Review of a minibinder designed against acylphosphatase

The target was a bacterial acylphosphatase.

Target sequence: MDEVARLRALVSGVVQGVGFRWFVQRHARALGLSGYVRNLSDGRVEVVAEGGRAELEALVAHLRQGPPAARVRAVDVTWEPRSADPGEPRSKGDAPGFQIC

Starting binder sequence: SELDEDDIKDFLFYAFQEAWRELREARGEGEEEEAEDEEAEVARLRRIFDQNVPRFLALYRRLRRENPDADDEGIFELFARALLRQ

Computed backbone of the complex, before any changes:
């Protein structure tokens, strides 16, 4: 049985203005994950992803690394029930699958 | 839902970093594993990028005009290739 899982990750550090959201989108799409990434007003980056557990764990490893200009201090992951949230943020750029918000 | 200028700069800086990574790989890998050298090189990338923002925004806008059917990935690759030729 393929089990879909969902996570929310809060990424702290020097993580805005360094290409982090685009880095996340490219890796998430390559892993076949759906969800979104966005900058928070407090300087963190929020990633919400849904898909296979192994792929989600691979994404988290990428988040801890980040693009070269990023300085990731922490990645705080919360595993959640599958998506039922109607208030998903509106996407920017190209649309479906994994989005930047 | 169009990207604002800050989103465009973020996109372009990511592409700039990827072009730099390709050049590092082309030069060989022996000396590139030192974290302190990489950190200094990345700081220099930030400075170079910041000094060239108007030029990079102009290039981005031209690429979008010339390639209206390209998606973000296509524009990313075109921008990165243009940087590597320079």
């Amino acid at each position: 049985m393929d089990e879909v899982a969902r996570l929310r990750a809060l990424v702290s550090g020097v993580v805005q203005g360094v290409g982090f959201r685009w880095f996340v989108q490219r890796h998430a799409r390559a892993l076949g994950l759906s969800g979104y990434v966005r900058n928070l007003s407090d300087g963190r980056v929020e990633v919400v992803a849904e898909g296979g557990r192994a792929e989600l764990e691979a994404l988290v490893a990428h988040l801890r690394q980040g693009p070269p200009a990023a300085r990731v201090r922490a990645v705080d992951v919360t595993w959640e029930p599958r998506s039922a949230d109607p208030g998903e943020p509106r996407s920017k750029g190209d649309a479906p699958g994994f989005q930047i918000c | 839902s169009e990207l604002d200028e800050d989103d465009i700069k973020d996109f372009l800086f990511y592409a700039f970093q990827e072009a730099w990574r390709e050049l590092r790989e082309a030069r060989g890998e022996g000396e590139e594993e030192e974290a302190e050298d990489e950190e200094a090189e990345v700081a220099r990338l930030r400075r170079i990028f910041d000094q060239n923002v108007p030029r990079f925004l102009a290039l981005y806008r031209r690429l979008r005009r010339e390639n209206p059917d390209a998606d973000d990935e296509g524009i990313f690759e075109l921008f990165a290739r243009a940087l590597l030729r320079q």

Nothing was measured experimentally; all structures and binding effects are computational predictions.

The first design, Y14S+Q17M, was predicted to impair binding severely. In the binder's first helix, Y14 had rested against target G19, W22, F23, R26 and P67, whereas serine only grazed G19 and W22. Binder Q17 had hydrogen-bonded to the backbone of target V18 and A69, while methionine made no lasting contact. Binder W20 and R21 also left target P68. Losing either the broad ring or the amide could have been costly.

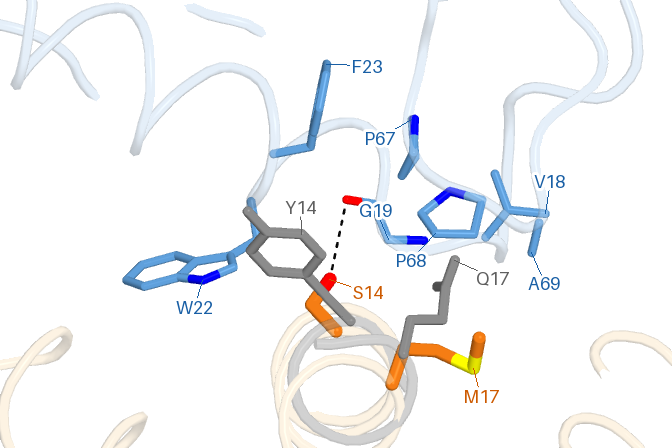
Y14S+Q17M near target V18, G19, W22, F23 and P67 to A69, with old side chains in gray, new ones in orange and target residues in blue. The close-ups each come from a single predicted structure, whose polar contacts are dashed; the description keeps to bonds found in a majority of the models.

F11L+E18D+E73N also greatly impaired predicted binding. In the parent sequence, F11 had lain against target W22, E18 had brushed target R26, and E73 had formed a salt bridge with that arginine. The variant could not be placed reliably on the target, so the cause remained unclear.

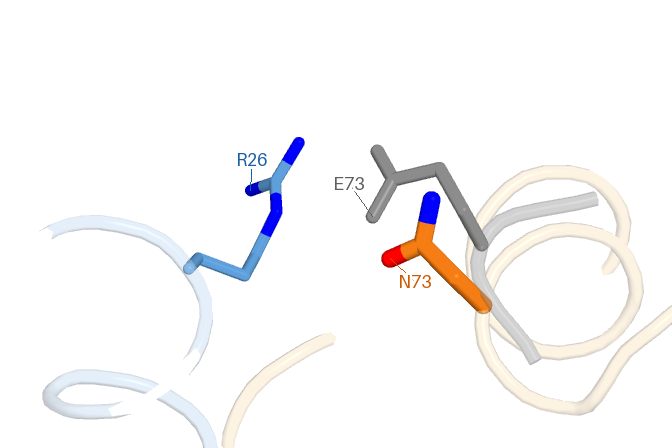
E73N near target R26, with the variant laid onto the parent's pose.

With D7Q+E73D+F76Y, binding was again expected to be far weaker. Binder D7 had formed salt bridges with target R21 and K92, which neutral glutamine cannot do, and binder E73 and F76 had both engaged target R26. No dependable binding pose emerged to show which change mattered.

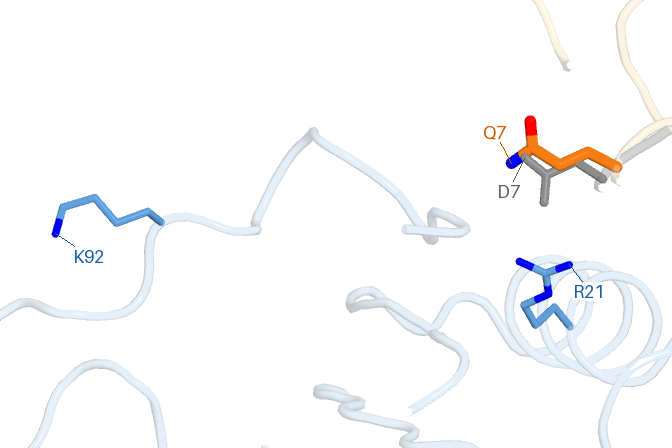
D7Q beside target R21 and K92.

E18V+L23K+V42I was predicted to improve binding and became the parent sequence. In the binder's second helix, I42 touched target P68 and A69 just as valine had, while binder V18 and K23 made no steady contact. The larger isoleucine may have fitted this nonpolar loop better, but the contacts did not explain the gain.

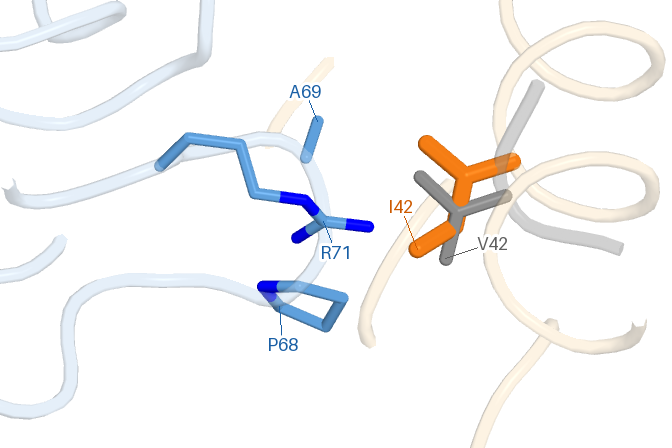
V42I beside target P68, A69 and R71.

A large loss of binding was predicted for D10Y+Y14F+R21W. Binder D10 had hydrogen-bonded to the backbone of target G19 and paired with target R21, a polar site probably ill suited to a bulky ring. The design also removed the hydroxyl of binder Y14 and put tryptophan beside target P68, and it had no reliable pose.

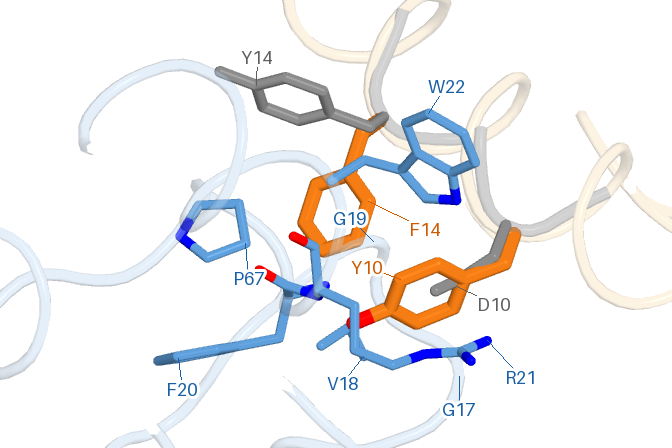
D10Y+Y14F laid onto the parent's pose, near target G17 to W22 and P67.

D10L+R21M+F76N was likewise predicted to impair binding heavily. Leucine could reproduce neither the hydrogen bond nor the salt bridge of binder D10, and asparagine offered less surface than the binder F76 ring had presented to target R26. Both explanations were tentative, since the modelled complex was uncertain.

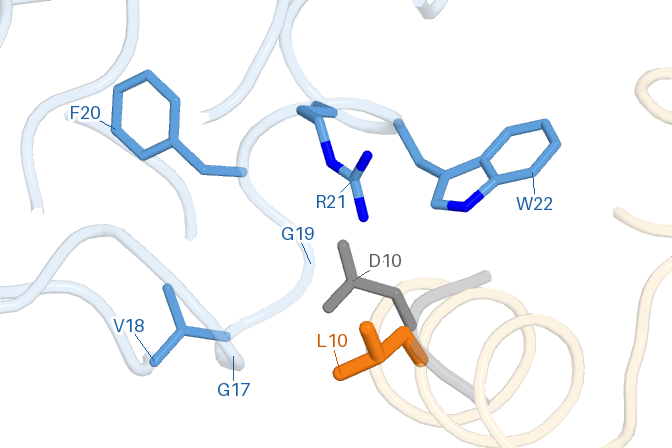
D10L beside target G17 to W22.

Predicted binding fell sharply with Y14M+D72P+E73N. The design gave up the binder tyrosine lying among target W22, F23, R26 and P67, and changed third-helix residues that had met target W22 and R26. Loss of the ring was a plausible cause, though no trustworthy pose was found.

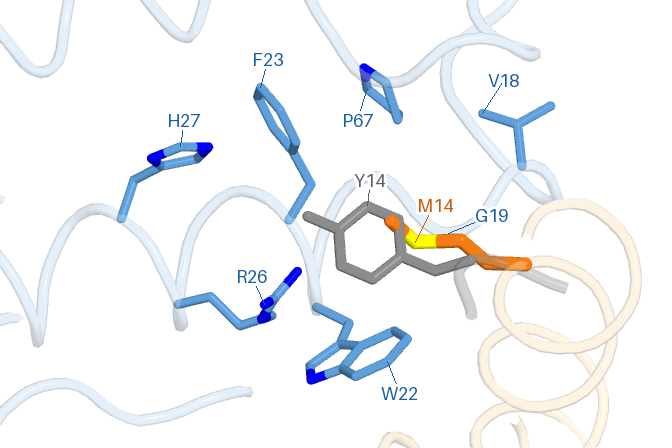
Y14M among target W22, F23, R26 and P67.

D10N+W20F was predicted to impair binding strongly. Although similar in size to aspartate, binder N10 lost the salt bridge to target R21 and the hydrogen bond to target G19, and only skimmed the site. Binder F20 lost the contact tryptophan had made with target P68. Binder Y14 and I42 also slipped off target G19 and P68, respectively.

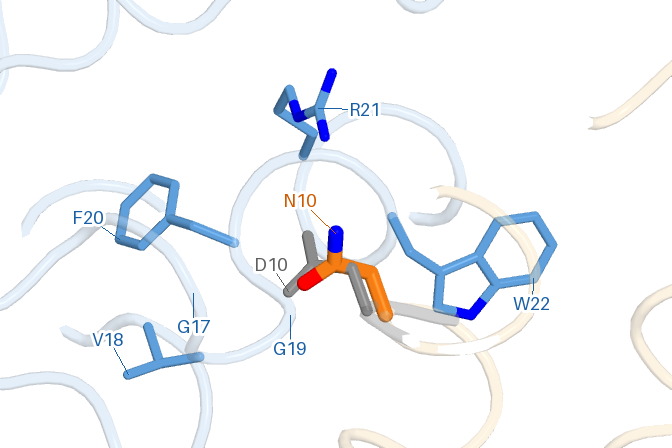
D10N beside target G17 to W22.

R21V+A35E+E73Q left predicted binding essentially unchanged and was not kept. Binder V21 scarcely reached target P68, binder E35 made no steady contact, and binder Q73 gave up the salt bridge to target R26. That bridge and the long side chain at binder position 21 therefore seemed dispensable.

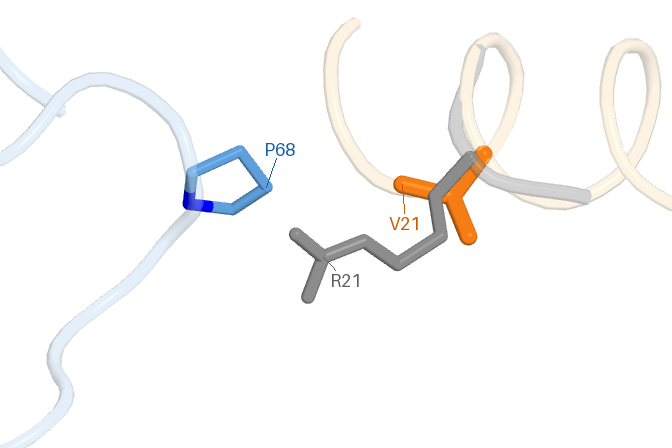
R21V beside target P68.

For L3I+F11Y+Q17E, the prediction was much weaker binding. Binder L3 and F11 had both leaned on target W22, and binder Q17 had bonded to the backbone of target V18 and A69. Charged glutamate lacks the amide's hydrogen-bond donor, which may have mattered, but no reliable pose was available to confirm it.

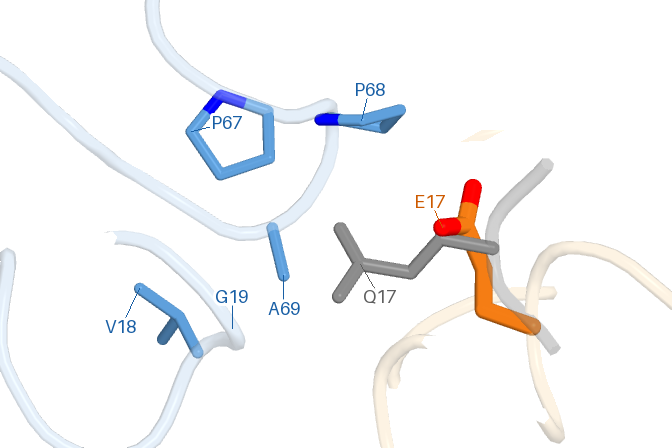
Q17E near target V18, G19 and P67 to A69.

F11L+F13R+F76Q greatly impaired modelled binding. Binder L11 still touched target W22. Binder F13 had covered target V18 and A69, whereas arginine left A69 and hydrogen-bonded to the backbone of target G17, as binder R46 lost its own bond there. Binder Q76 no longer lay against target R26. The new hydrogen bond apparently could not make up for the lost aromatic packing.

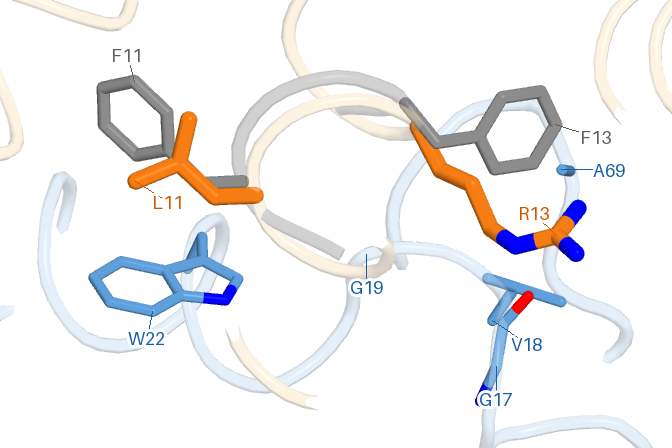
F13R+F11L near target G17, V18, G19, W22 and A69.

D10Q+L45M was predicted to improve binding, and both mutations were carried forward. Binder Q10 gave up the salt bridge to target R21 but hydrogen-bonded to the backbone of target V18 as well as G19. Glutamine's extra reach may have suited this loop, given that the shorter asparagine had only skimmed it. Binder M45 made a glancing contact with target A69, while binder Y14 left target G19 and binder W20 left target P68. Neither mutation was tested alone.

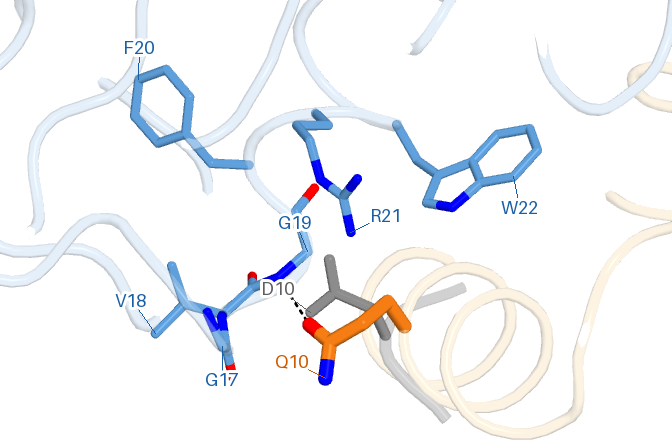
D10Q beside target G17 to W22.

K9R+E38R+D69G improved predicted binding further and gave the next parent sequence. None of these binder positions held a steady target contact before or after, although binder M45 now settled against target P68 and A69. An indirect effect on charge or loop shape was possible, but the contacts offered no clear explanation.

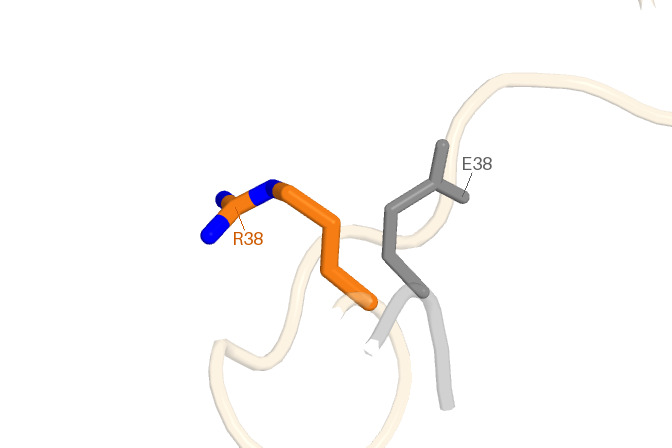
E38R, with no target residue close enough to be drawn.

R21V+P54A+E73L made no appreciable difference to predicted binding and was set aside. Binder V21 kept contact with target P68, and binder A54 lay off the interface. Binder L73 rested on target R26 without a salt bridge, while binder Y14 gained a hydrogen bond to that arginine. Again, a charge at binder position 73 appeared optional.

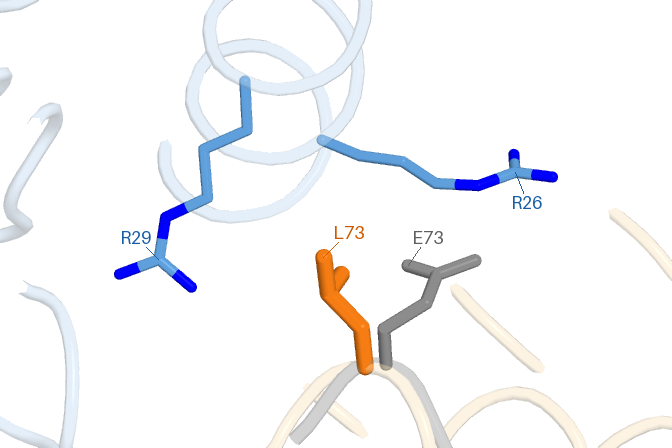
E73L near target R26 and R29.

L3Q+M45L+D72E was predicted to impair binding. Binder Q3 lost leucine's contact with target W22, and binder L45 lost methionine's contacts with target P68 and A69. Binder E72 stayed on target W22 and added a salt bridge to target R29, and binder I42 regained target P68. These gains seemingly did not offset the lost nonpolar contacts.

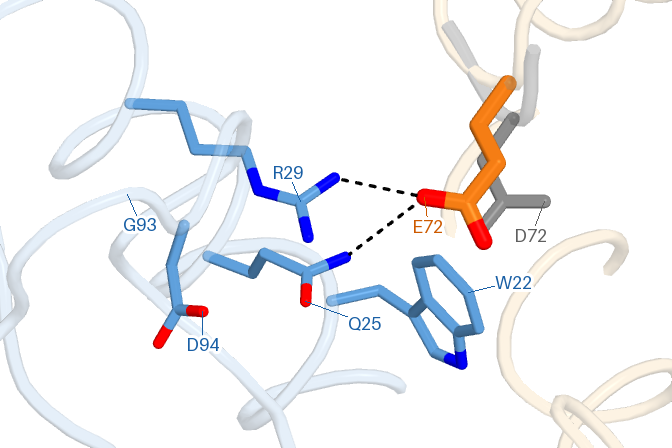
D72E near target W22, Q25 and R29.

Binding was expected to suffer greatly from F11S+E73Q. Binder S11 still touched target W22, but with a far smaller side chain, and binder Q73 lost the salt bridge to target R26. Binder D7 and Q10 also lost hydrogen bonds to target W22 and G19, respectively. Because E73Q had been tolerated in an earlier combination, F11S was the likelier cause.

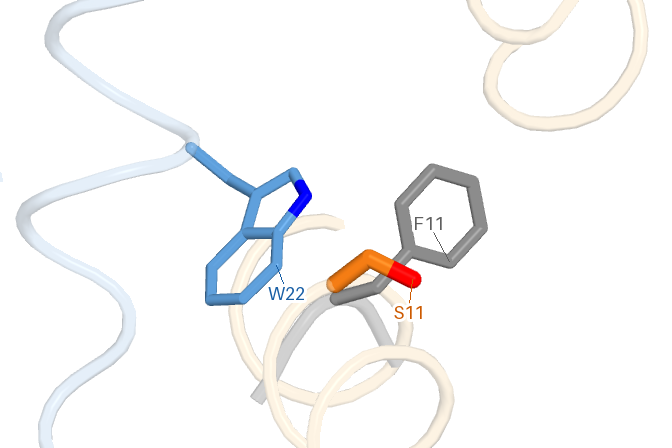
F11S beside target W22.

Q10D+A35E+E73D impaired predicted binding. Binder D10 recovered the salt bridge to target R21 but lost the hydrogen bond to the backbone of target V18. Binder E35 gained a salt bridge to target R71, and binder D73 kept the one to target R26 while losing its packing there. The result was consistent with a preference for glutamine at binder position 10, and suggested that extra ion pairs alone were not enough.

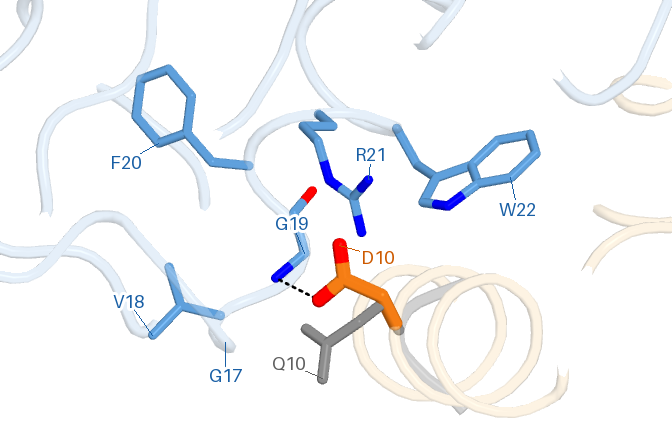
Q10D beside target G17 to W22.

With F56Y+R81N, predicted binding stayed about the same, and the parent sequence was retained. Neither binder position had a steady target contact before or after. Binder M45 came away from target P68 and A69 without evident cost, suggesting that this contact was not essential.

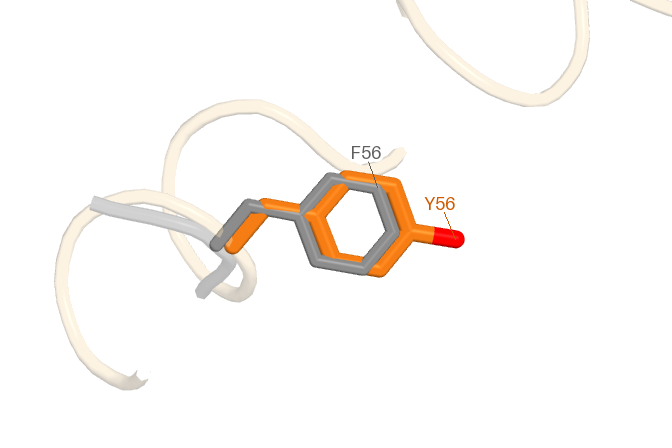
F56Y, with no target residue near enough to be shown.

R21V+E31G+R44E was also predicted to be neutral for binding and was not adopted. Valine again stood in for binder R21 against target P68, and the other mutations lay off the interface. Binder M45 once more lost its contacts with target P68 and A69.

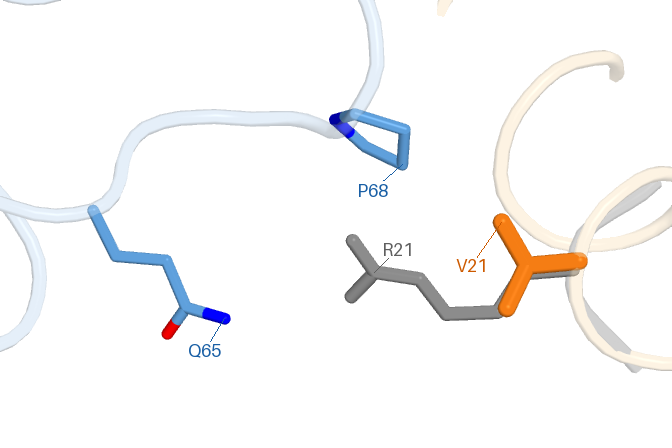
R21V near target Q65 and P68.

The best design combined K9R+D10Q+E18V+L23K+E38R+V42I+L45M+D69G. It was predicted to bind far better than the starting design, with a confidently modelled interface.

Final binder sequence: SELDEDDIRQFLFYAFQVAWREKREARGEGEEEEAEDREAEIARMRRIFDQNVPRFLALYRRLRRENPGADDEGIFELFARALLRQ

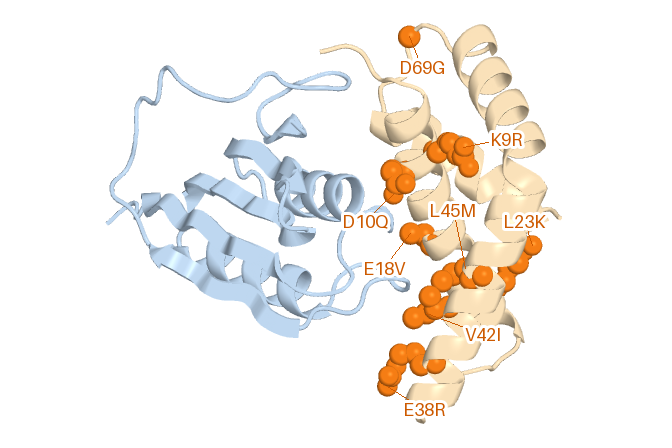
The final complex, with the target in pale blue, the binder in pale orange and side chains that differ from the start as orange spheres.

Overall, the predictions favored a binder whose first helix combined aromatic packing with hydrogen bonds to the target's loop backbones. Binder F11 lay on target W22, binder F13 on target V18 and A69, and binder Y14 among target W22, F23, R26 and P67. Glutamine was favored at binder positions 10 and 17, which between them reached the backbone of target V18, G19 and A69. Every design that changed binder F11, F13, Y14 or Q17 was predicted to bind far worse, as was every design that changed binder F76, which lay against target R26. All of these carried other mutations too, so the individual roles remained inferences.

Around that core, the favored design kept binder L3 on target W22, the acidic binder D7 paired with target R21, and binder R46 bonded to the backbone of target G17. Nonpolar I42 and M45 on the binder faced the target loop around A69. Binder position 21 tolerated valine, and position 73 tolerated leucine and, in one combination, glutamine. The predictions argued against shrinking the interface aromatics or making them polar, against tyrosine, leucine or asparagine at binder position 10, and against trading nonpolar packing or backbone hydrogen bonds for additional salt bridges.